# Minibinder variants against a CENP-V/GFA domain-containing protein

The target was a CENP-V/GFA domain-containing protein from Alphaproteobacteria.

Target sequence: MTGRCLCGGVTVRLSMPTDEVGVCHCRLCRRWGGGPWMAVQVPGSEITGETLVVYRSSSFAERGFCGRCGSHVFHRPRQGPELAISTGLLENPDFRIAREIFDDARPPFYRFEADSVKRSGLSMALEWLPKLIGRRLGLR

Starting binder sequence: MERVVRSILRFIISLLIILEEAESEEDKRNTRKALKTGRKLLKVAVPIYNDTGGGKASKEQYKKLLKKVKEFDRPLSKVMEGMQ

The two are predicted to dock like this:
């Protein structure tokens, strides 16, 4: 599965197909794109193009966008292995919202009707923080 | 209660790692607030752990613990958002 930014200067390639969309409702995602971040994660996904700009959006994460057209391309936590690639760059009629993270940070003026697994910031912490300790003790 | 205290200690250790690595003042501020509320949670949990010998807490002890968990939840969630 391949996709492009609005101007074509950035190309993305998924190593395998996926229908599962994750949505992030956190404040950083909403401030970045003007709404919740809707993306797919597939191991071994690739991003190419000379107009790609990478922005370190926090101490722990980076976000990619096209410097020519502004299209948001990816989000990557520095501790995680996979890129989260914008569904907006891809054409898949079978996409469905499977997960919504930081649902406790979702503002009340919108909600998705999709039947999804919803996770709070505390739920994310329970999963993520033990991995941080493990990485610190194992490898740098 | 043993598992509860162990989990709280792991959160606190992780928050100390996050504070050490944080670069922005916003990330540092959020992490310090989470550490403050996490320490308050630990201060409630440790006496209950000692009273129960690491076993099951009473209904009253559980209510007291849950109140502190709610106070910890919000700052922790902000730290997790900053990691996005």
């Amino acid at each position: 599965m391949t996709g492009r930014c609005l101007c074509g200067g950035v190309t993305v390639r998924l190593s395998m197909p996926t229908d599962e969309v994750g949505v992030c409702h956190c404040r950083l995602c909403r401030r970045w794109g003007g709404g919740p971040w809707m993306a797919v994660q597939v191991p071994g996904s690739e991003i190419t193009g000379e107009t790609l700009v990478v922005y370190r959006s926090s101490s722990f994460a980076e976000r990619g966008f096209c410097g020519r057209c502004g299209s948001h391309v990816f989000h990557r936590p520095r501790q995680g292995p996979e890129l989260a690639i914008s569904t907006g760059l891809l054409e898949n009629p079978d996409f469905r919202i499977a997960r919504e993270i930081f649902d406790d940070a979702r503002p009340p003026f919108y909600r998705f009707e999709a039947d999804s697994v919803k996770r709070s910031g505390l739920s994310m912490a329970l999963e993520w923080l033990p991995k941080l300790i493990g990485r610190r003790l194992g490898l740098r | 209660m043993e598992r509860v205290v162990r989990s709280i200690l792991r959160f606190i250790i992780s928050l100390l790692i996050i504070l050490e690595e944080a670069e922005s003042e916003e990330d540092k501020r959020n992490t310090r607030k989470a550490l403050k509320t996490g320490r308050k949670l630990l201060k409630v949990a440790v006496p209950i752990y000692n009273d129960t010998g690491g076993g099951k807490a009473s209904k009253e002890q559980y209510k007291k613990l849950l109140k502190k968990v709610k106070e910890f939840d919000r700052p922790l969630s902000k730290v997790m958002e900053g990691m996005q």

All structures and binding effects described here were predicted by computation, and none was measured.

## Binder helices 1 and 3

As a result of Ser14Gly and Leu76Ile in the binder, predicted affinity rose sharply. In helix 1, Ser14 had hydrogen-bonded to the backbone of target Leu129 and rested against that residue and Ile133, whereas glycine only grazed them. In helix 3, Ile76 kept leucine's contact with target Ala125 and added Leu122, which binder Phe72 now also reached, although binder Met80 lost target Met124.

A smaller residue on one helix and a beta-branched one on the other may have fitted this nonpolar surface better, but neither was tested alone. Both mutations were carried forward.

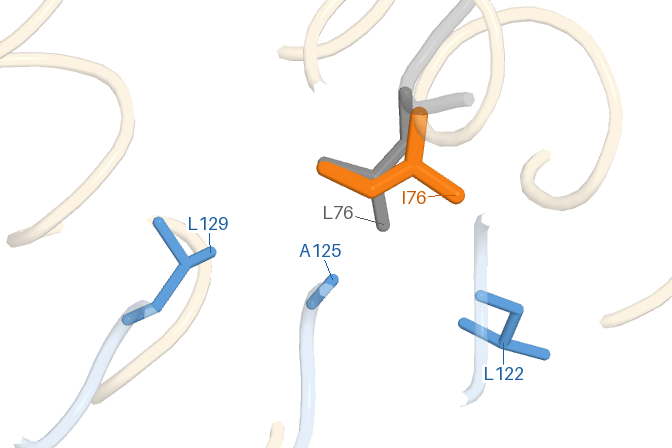
Leu76Ile beside target Leu122, Ala125 and Leu129, with the old side chain in gray, the new one in orange and target residues in blue. Here and below, any dashes link polar atoms that lie close in one sampled model; the description keeps to bonds found in a majority of the models.

Glu21Gln and Ser77Tyr in the binder: predicted to bind far more poorly than the best design so far. Glu21 had formed a salt bridge with target Arg136 and touched Phe60, while Ser77 had hydrogen-bonded to target Asp104 and the Leu122 backbone. The candidate docked differently, with Gln21 against target Leu28 and Tyr77 lacking a lasting partner. The lost charge, a bulky ring at a small polar site, or both could have been responsible.

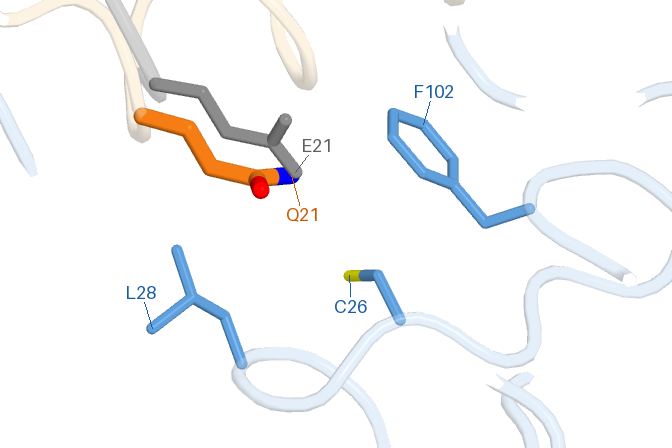
Glu21Gln with target Cys26, Leu28 and Phe102, the old binder overlaid on the new pose.

The Arg10Phe and Phe11Tyr variant lost much of its predicted affinity. Arg10 had lain against target Ile133, and Phe11 among target Leu122, Ala125, Leu126 and Leu129. In a changed pose, Phe10 met target Gly22, Gln41 and Arg99, and Tyr11 hydrogen-bonded to the target backbone at Ala125 and Leu126. A hydroxyl may have suited the leucine-rich patch poorly, though its effect could not be separated from that of Phe10.

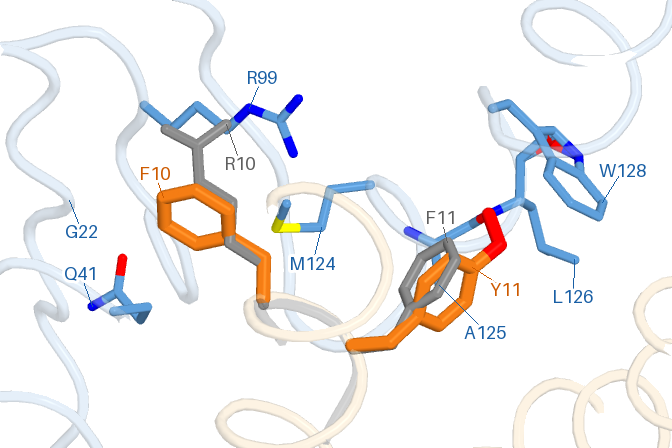
Arg10Phe and Phe11Tyr with target Gly22, Gln41, Arg99, Ala125, Leu126 and Trp128, the old binder overlaid on the new pose.

Mutation Glu81Gln, predicted affinity flag: down, by a wide margin. In helix 3, Glu81 had sat against target Cys26 and Phe102 and hydrogen-bonded to the Arg27 backbone. Gln81 held no stable contact, and the binder lay in a different pose. Glutamine keeps roughly the same shape and can still accept a hydrogen bond, so local chemistry did not readily explain so large a drop.

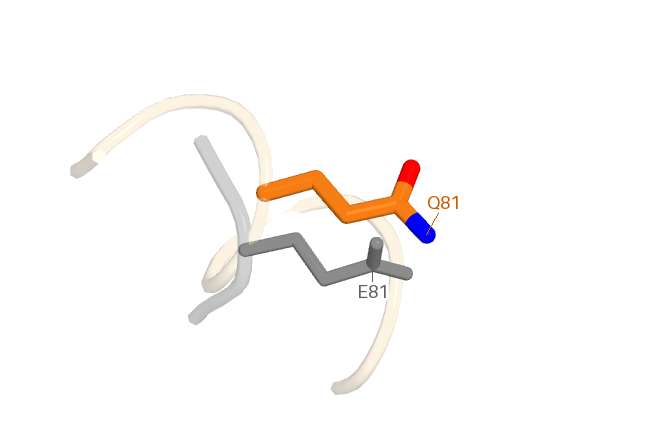
Glu81Gln, the old binder overlaid on the new pose, with no target residue near enough to draw.

Logged Arg10Thr. Predicted affinity for the target: worsened. The long arginine had leaned on target Ile133, whereas the short threonine hydrogen-bonded to target Arg99 in another docking arrangement. The loss may have reflected that rearrangement more than the side chain itself, and the candidate was set aside.

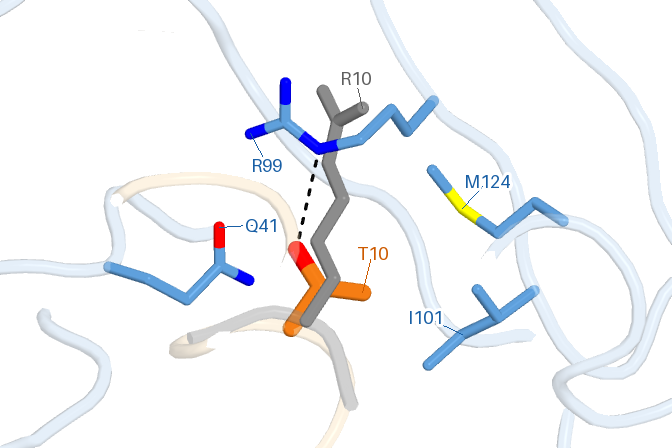
Arg10Thr with target Gln41, Arg99, Ile101 and Met124, the old binder overlaid on the new pose.

## Binder helix 1, the adjoining loop and helix 2

For predicted binding, Leu9Arg with Asp27Asn was very harmful. Binder Leu9 in helix 1 had made no consistent target contact, and binder Asp27 in helix 2 had only brushed target Ser59. The candidate could not be placed reliably on the target, leaving no new contacts to interpret. Swapping leucine for a charged residue might have disturbed the binder's own packing, but that remained a guess.

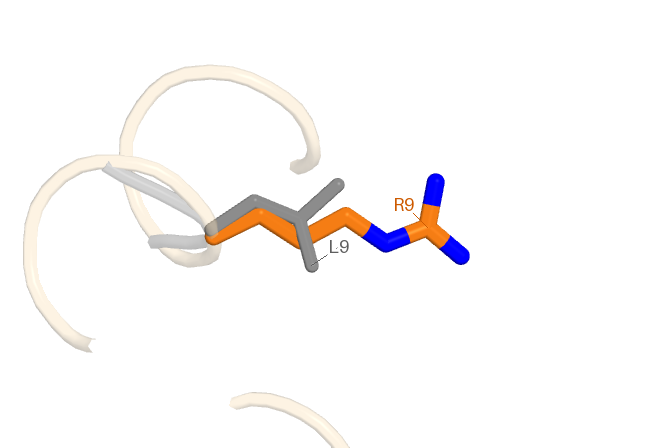
Leu9Arg, the variant overlaid on the earlier design's pose, with no target residue near enough to draw.

As a result of Arg10Glu and Ile13Arg, predicted affinity fell. Both helix 1 positions had rested on target Ile133. Arg13 still did, but Glu10 only skimmed target Pro130 and Ile133, and binder Asp73 lost target Leu122. These nonpolar target residues offered neither new charge a partner, a possible reason for the pair's result.

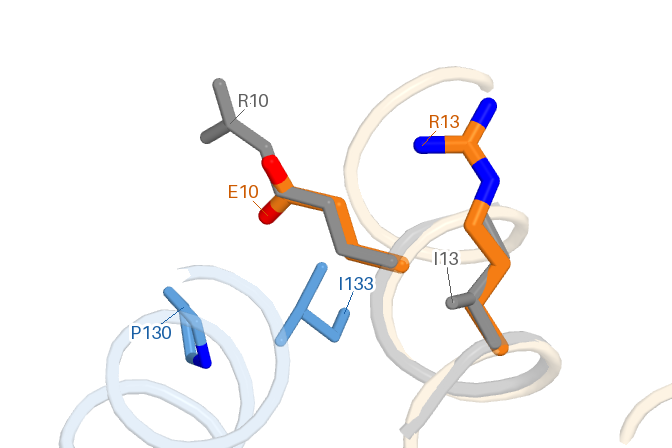
Arg10Glu and Ile13Arg beside target Pro130 and Ile133.

Glu20Arg in the binder: predicted to bind better than the best design so far. Glu20 in helix 1 had formed a salt bridge with target Arg136, while Arg20 found no regular partner, and binder Asp73 lost its contact with target Leu122. The contacts did not explain the gain, since an apparently favorable charge pair had been removed. The mutation was carried forward with Gly14 and Ile76.

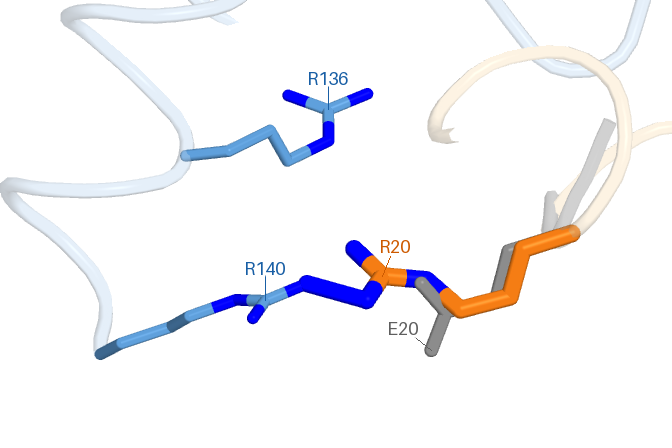
Glu20Arg near target Arg136 and Arg140.

The Glu23Pro variant lost a great deal of predicted affinity. In the loop after helix 1, Glu23 had paired with target Arg56 and touched Ser59, but proline only lay against target Ser58. New interactions appeared, including a salt bridge from binder Asp27 to target Arg27. However, binder Phe72 left target Leu122, and binder Met83 and Gln84 lost backbone hydrogen bonds to target Ser58 and Ser57. Removing the charge while stiffening the loop plausibly unsettled this wider region.

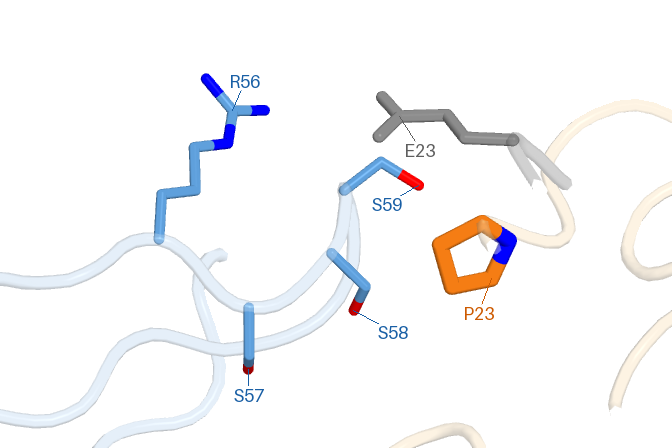
Glu23Pro beside target Arg56, Ser57, Ser58 and Ser59.

## The binder's C-terminus and the nonpolar face of helix 1

Mutations Gly14Met and Gln84Ser, predicted affinity flag: steeply down. Met14 reached target Leu129, Pro130 and Ile133, but binder Phe11, Ile13 and Ile17 lost target Leu122, Ile133 and Leu132, respectively. At the C-terminus, Gln84 had nestled against target Cys26, Leu28 and Phe102, with backbone hydrogen bonds to Ser57, Arg63 and His75. Ser84 kept only the bond to target Arg63. Methionine may have propped its neighbors away while serine was too short for its site, though their shares were unresolved.

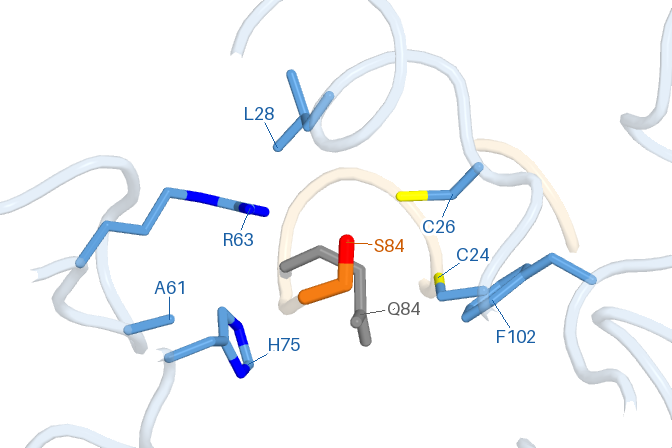
Gln84Ser among target Cys26, Leu28, Arg63, His75 and Phe102.

Logged Phe11Ile. Predicted affinity for the target: maintained. Isoleucine kept the contacts with target Leu126 and Leu129 but gave up Leu122 and Ala125, and binder Ser77 no longer touched target Gly121. A smaller hydrophobic side chain apparently sufficed here, suggesting that the aromatic ring was optional. With no clear gain, Phe11 stayed.

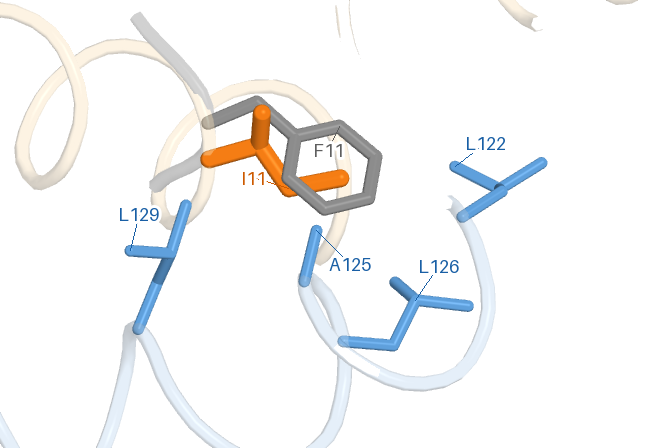
Phe11Ile beside target Leu122, Ala125, Leu126 and Leu129.

For predicted binding, Arg10Thr, now made alongside Arg20, was beneficial. Arg10 had been only in glancing contact with target Ile133, whereas Thr10 settled against target Pro130, whose ring may suit a compact side chain with a methyl group. The same mutation had changed the pose and fared worse when the binder carried Glu20, so its computed effect depended on the background. Thr10 was carried forward.

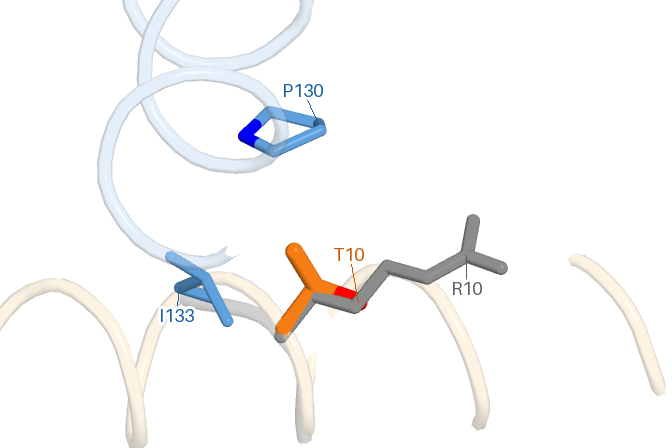
Arg10Thr beside target Pro130 and Ile133.

## Around the target's arginines and Asp104

As a result of Arg20Lys and Glu23Ser, predicted affinity declined. Arg20 had sat near the like charge of target Arg136, and Lys20 made no lasting contact. Ser23 traded the salt bridge with target Arg56 for hydrogen bonds to Ser59, which binder Ser24 and Asp27 also engaged. Binder Glu26 lost target Arg27, and binder Ser77 lost target Gly121 and Leu122. As with proline, losing the charge at position 23 may have mattered, though this candidate did not isolate it.

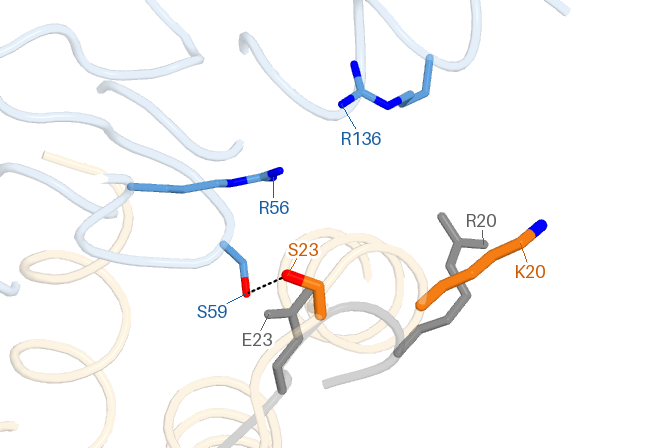
Arg20Lys and Glu23Ser with target Arg56, Ser59 and Arg136.

Arg20Gly and Glu26Arg in the binder: predicted to bind more poorly than the best design so far. Gly20 had no stable target partner. In helix 2, Arg26 replaced a salt bridge to target Arg27 with a hydrogen bond to the target Ser57 backbone. Bonds to target Ser59 again formed as binder Ser77 lost target Gly121 and Leu122, and binder Met83 lost its bond to target Ser58. Either the charge reversal or a helix loosened by glycine could have contributed.

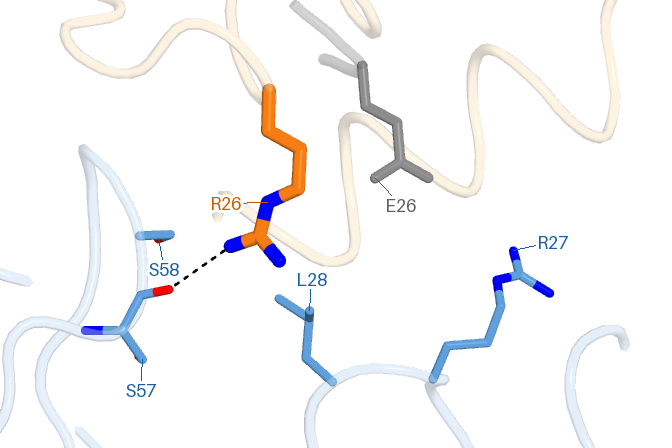
Glu26Arg near target Arg27, Leu28, Ser57 and Ser58.

The Asp73Glu variant kept its predicted affinity. Asp73 in helix 3 had lain close to the like charge of target Asp104, while the longer glutamate lightly touched target Leu122. Target Arg27 switched its salt bridge from binder Glu26 to Glu81 and came near binder Arg74, and binder Ser77 lost its bond to the target Leu122 backbone. These changes may have offset one another, and Asp73 was retained.

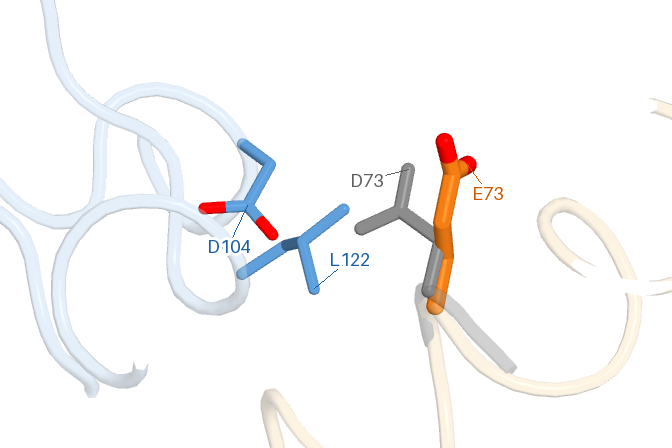
Asp73Glu near target Asp104 and Leu122.

Mutations Ile18Val and Glu81Gln, predicted affinity flag: flat. The shorter Val18 in helix 1 kept target Phe60 but lost Leu132, and binder Ser77 again lost its bond to target Leu122. Gln81 reproduced glutamate's contacts with target Cys26, Phe102 and the Arg27 backbone. The charge therefore seemed dispensable here, despite the large predicted loss from Glu81Gln in an earlier background. Neither mutation was kept.

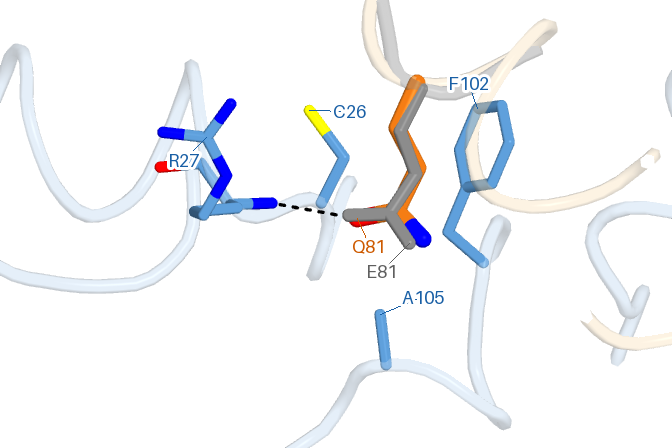
Glu81Gln beside target Cys26, Arg27, Phe102 and Ala105.

## The whole interface

The best design overall carried Arg10Thr, Ser14Gly, Glu20Arg and Leu76Ile. It was predicted to bind far better than the start, with a confidently modelled interface.

Final binder sequence: MERVVRSILTFIIGLLIILREAESEEDKRNTRKALKTGRKLLKVAVPIYNDTGGGKASKEQYKKLLKKVKEFDRPISKVMEGMQ

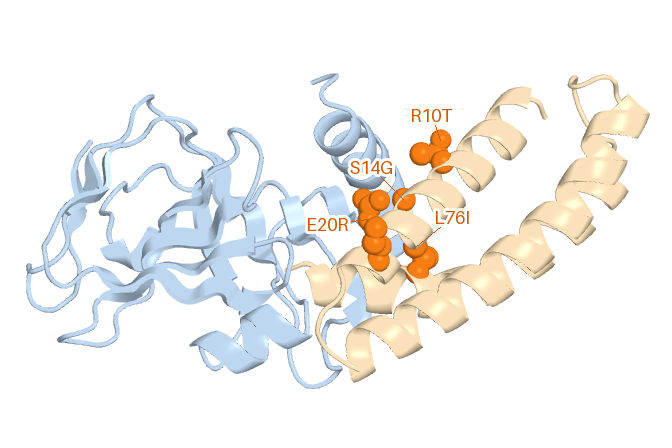
The final complex, with the target in pale blue, the binder in pale orange and side chains that differ from the start as orange spheres.

The predictions favored hydrophobic side chains at binder positions 11, 13, 17, 18, 72, 76 and 80, covering the target's helical surface from Leu122 to Ile133 along with Phe60 and Phe102. Isoleucine served as well as phenylalanine at position 11, and Gly14 with Ile76 was favored as a pair. Arginine was preferred to glutamate at position 20 for no evident reason, and compact Thr10 helped only once Arg20 was present.

Around that core, the favored design kept acidic Glu21, Glu23 and Glu26 facing target Arg136, Arg56 and Arg27. It also kept small, polar Ser77 at target Asp104, and longer polar side chains at positions 81 and 84 against target Cys26 and Phe102. The predictions disfavored proline at binder position 23. On the weaker evidence of paired mutations, they also argued against bulk at 14 or 77, tyrosine at 11, arginine at 9, 13 or 26, and a short side chain at 84.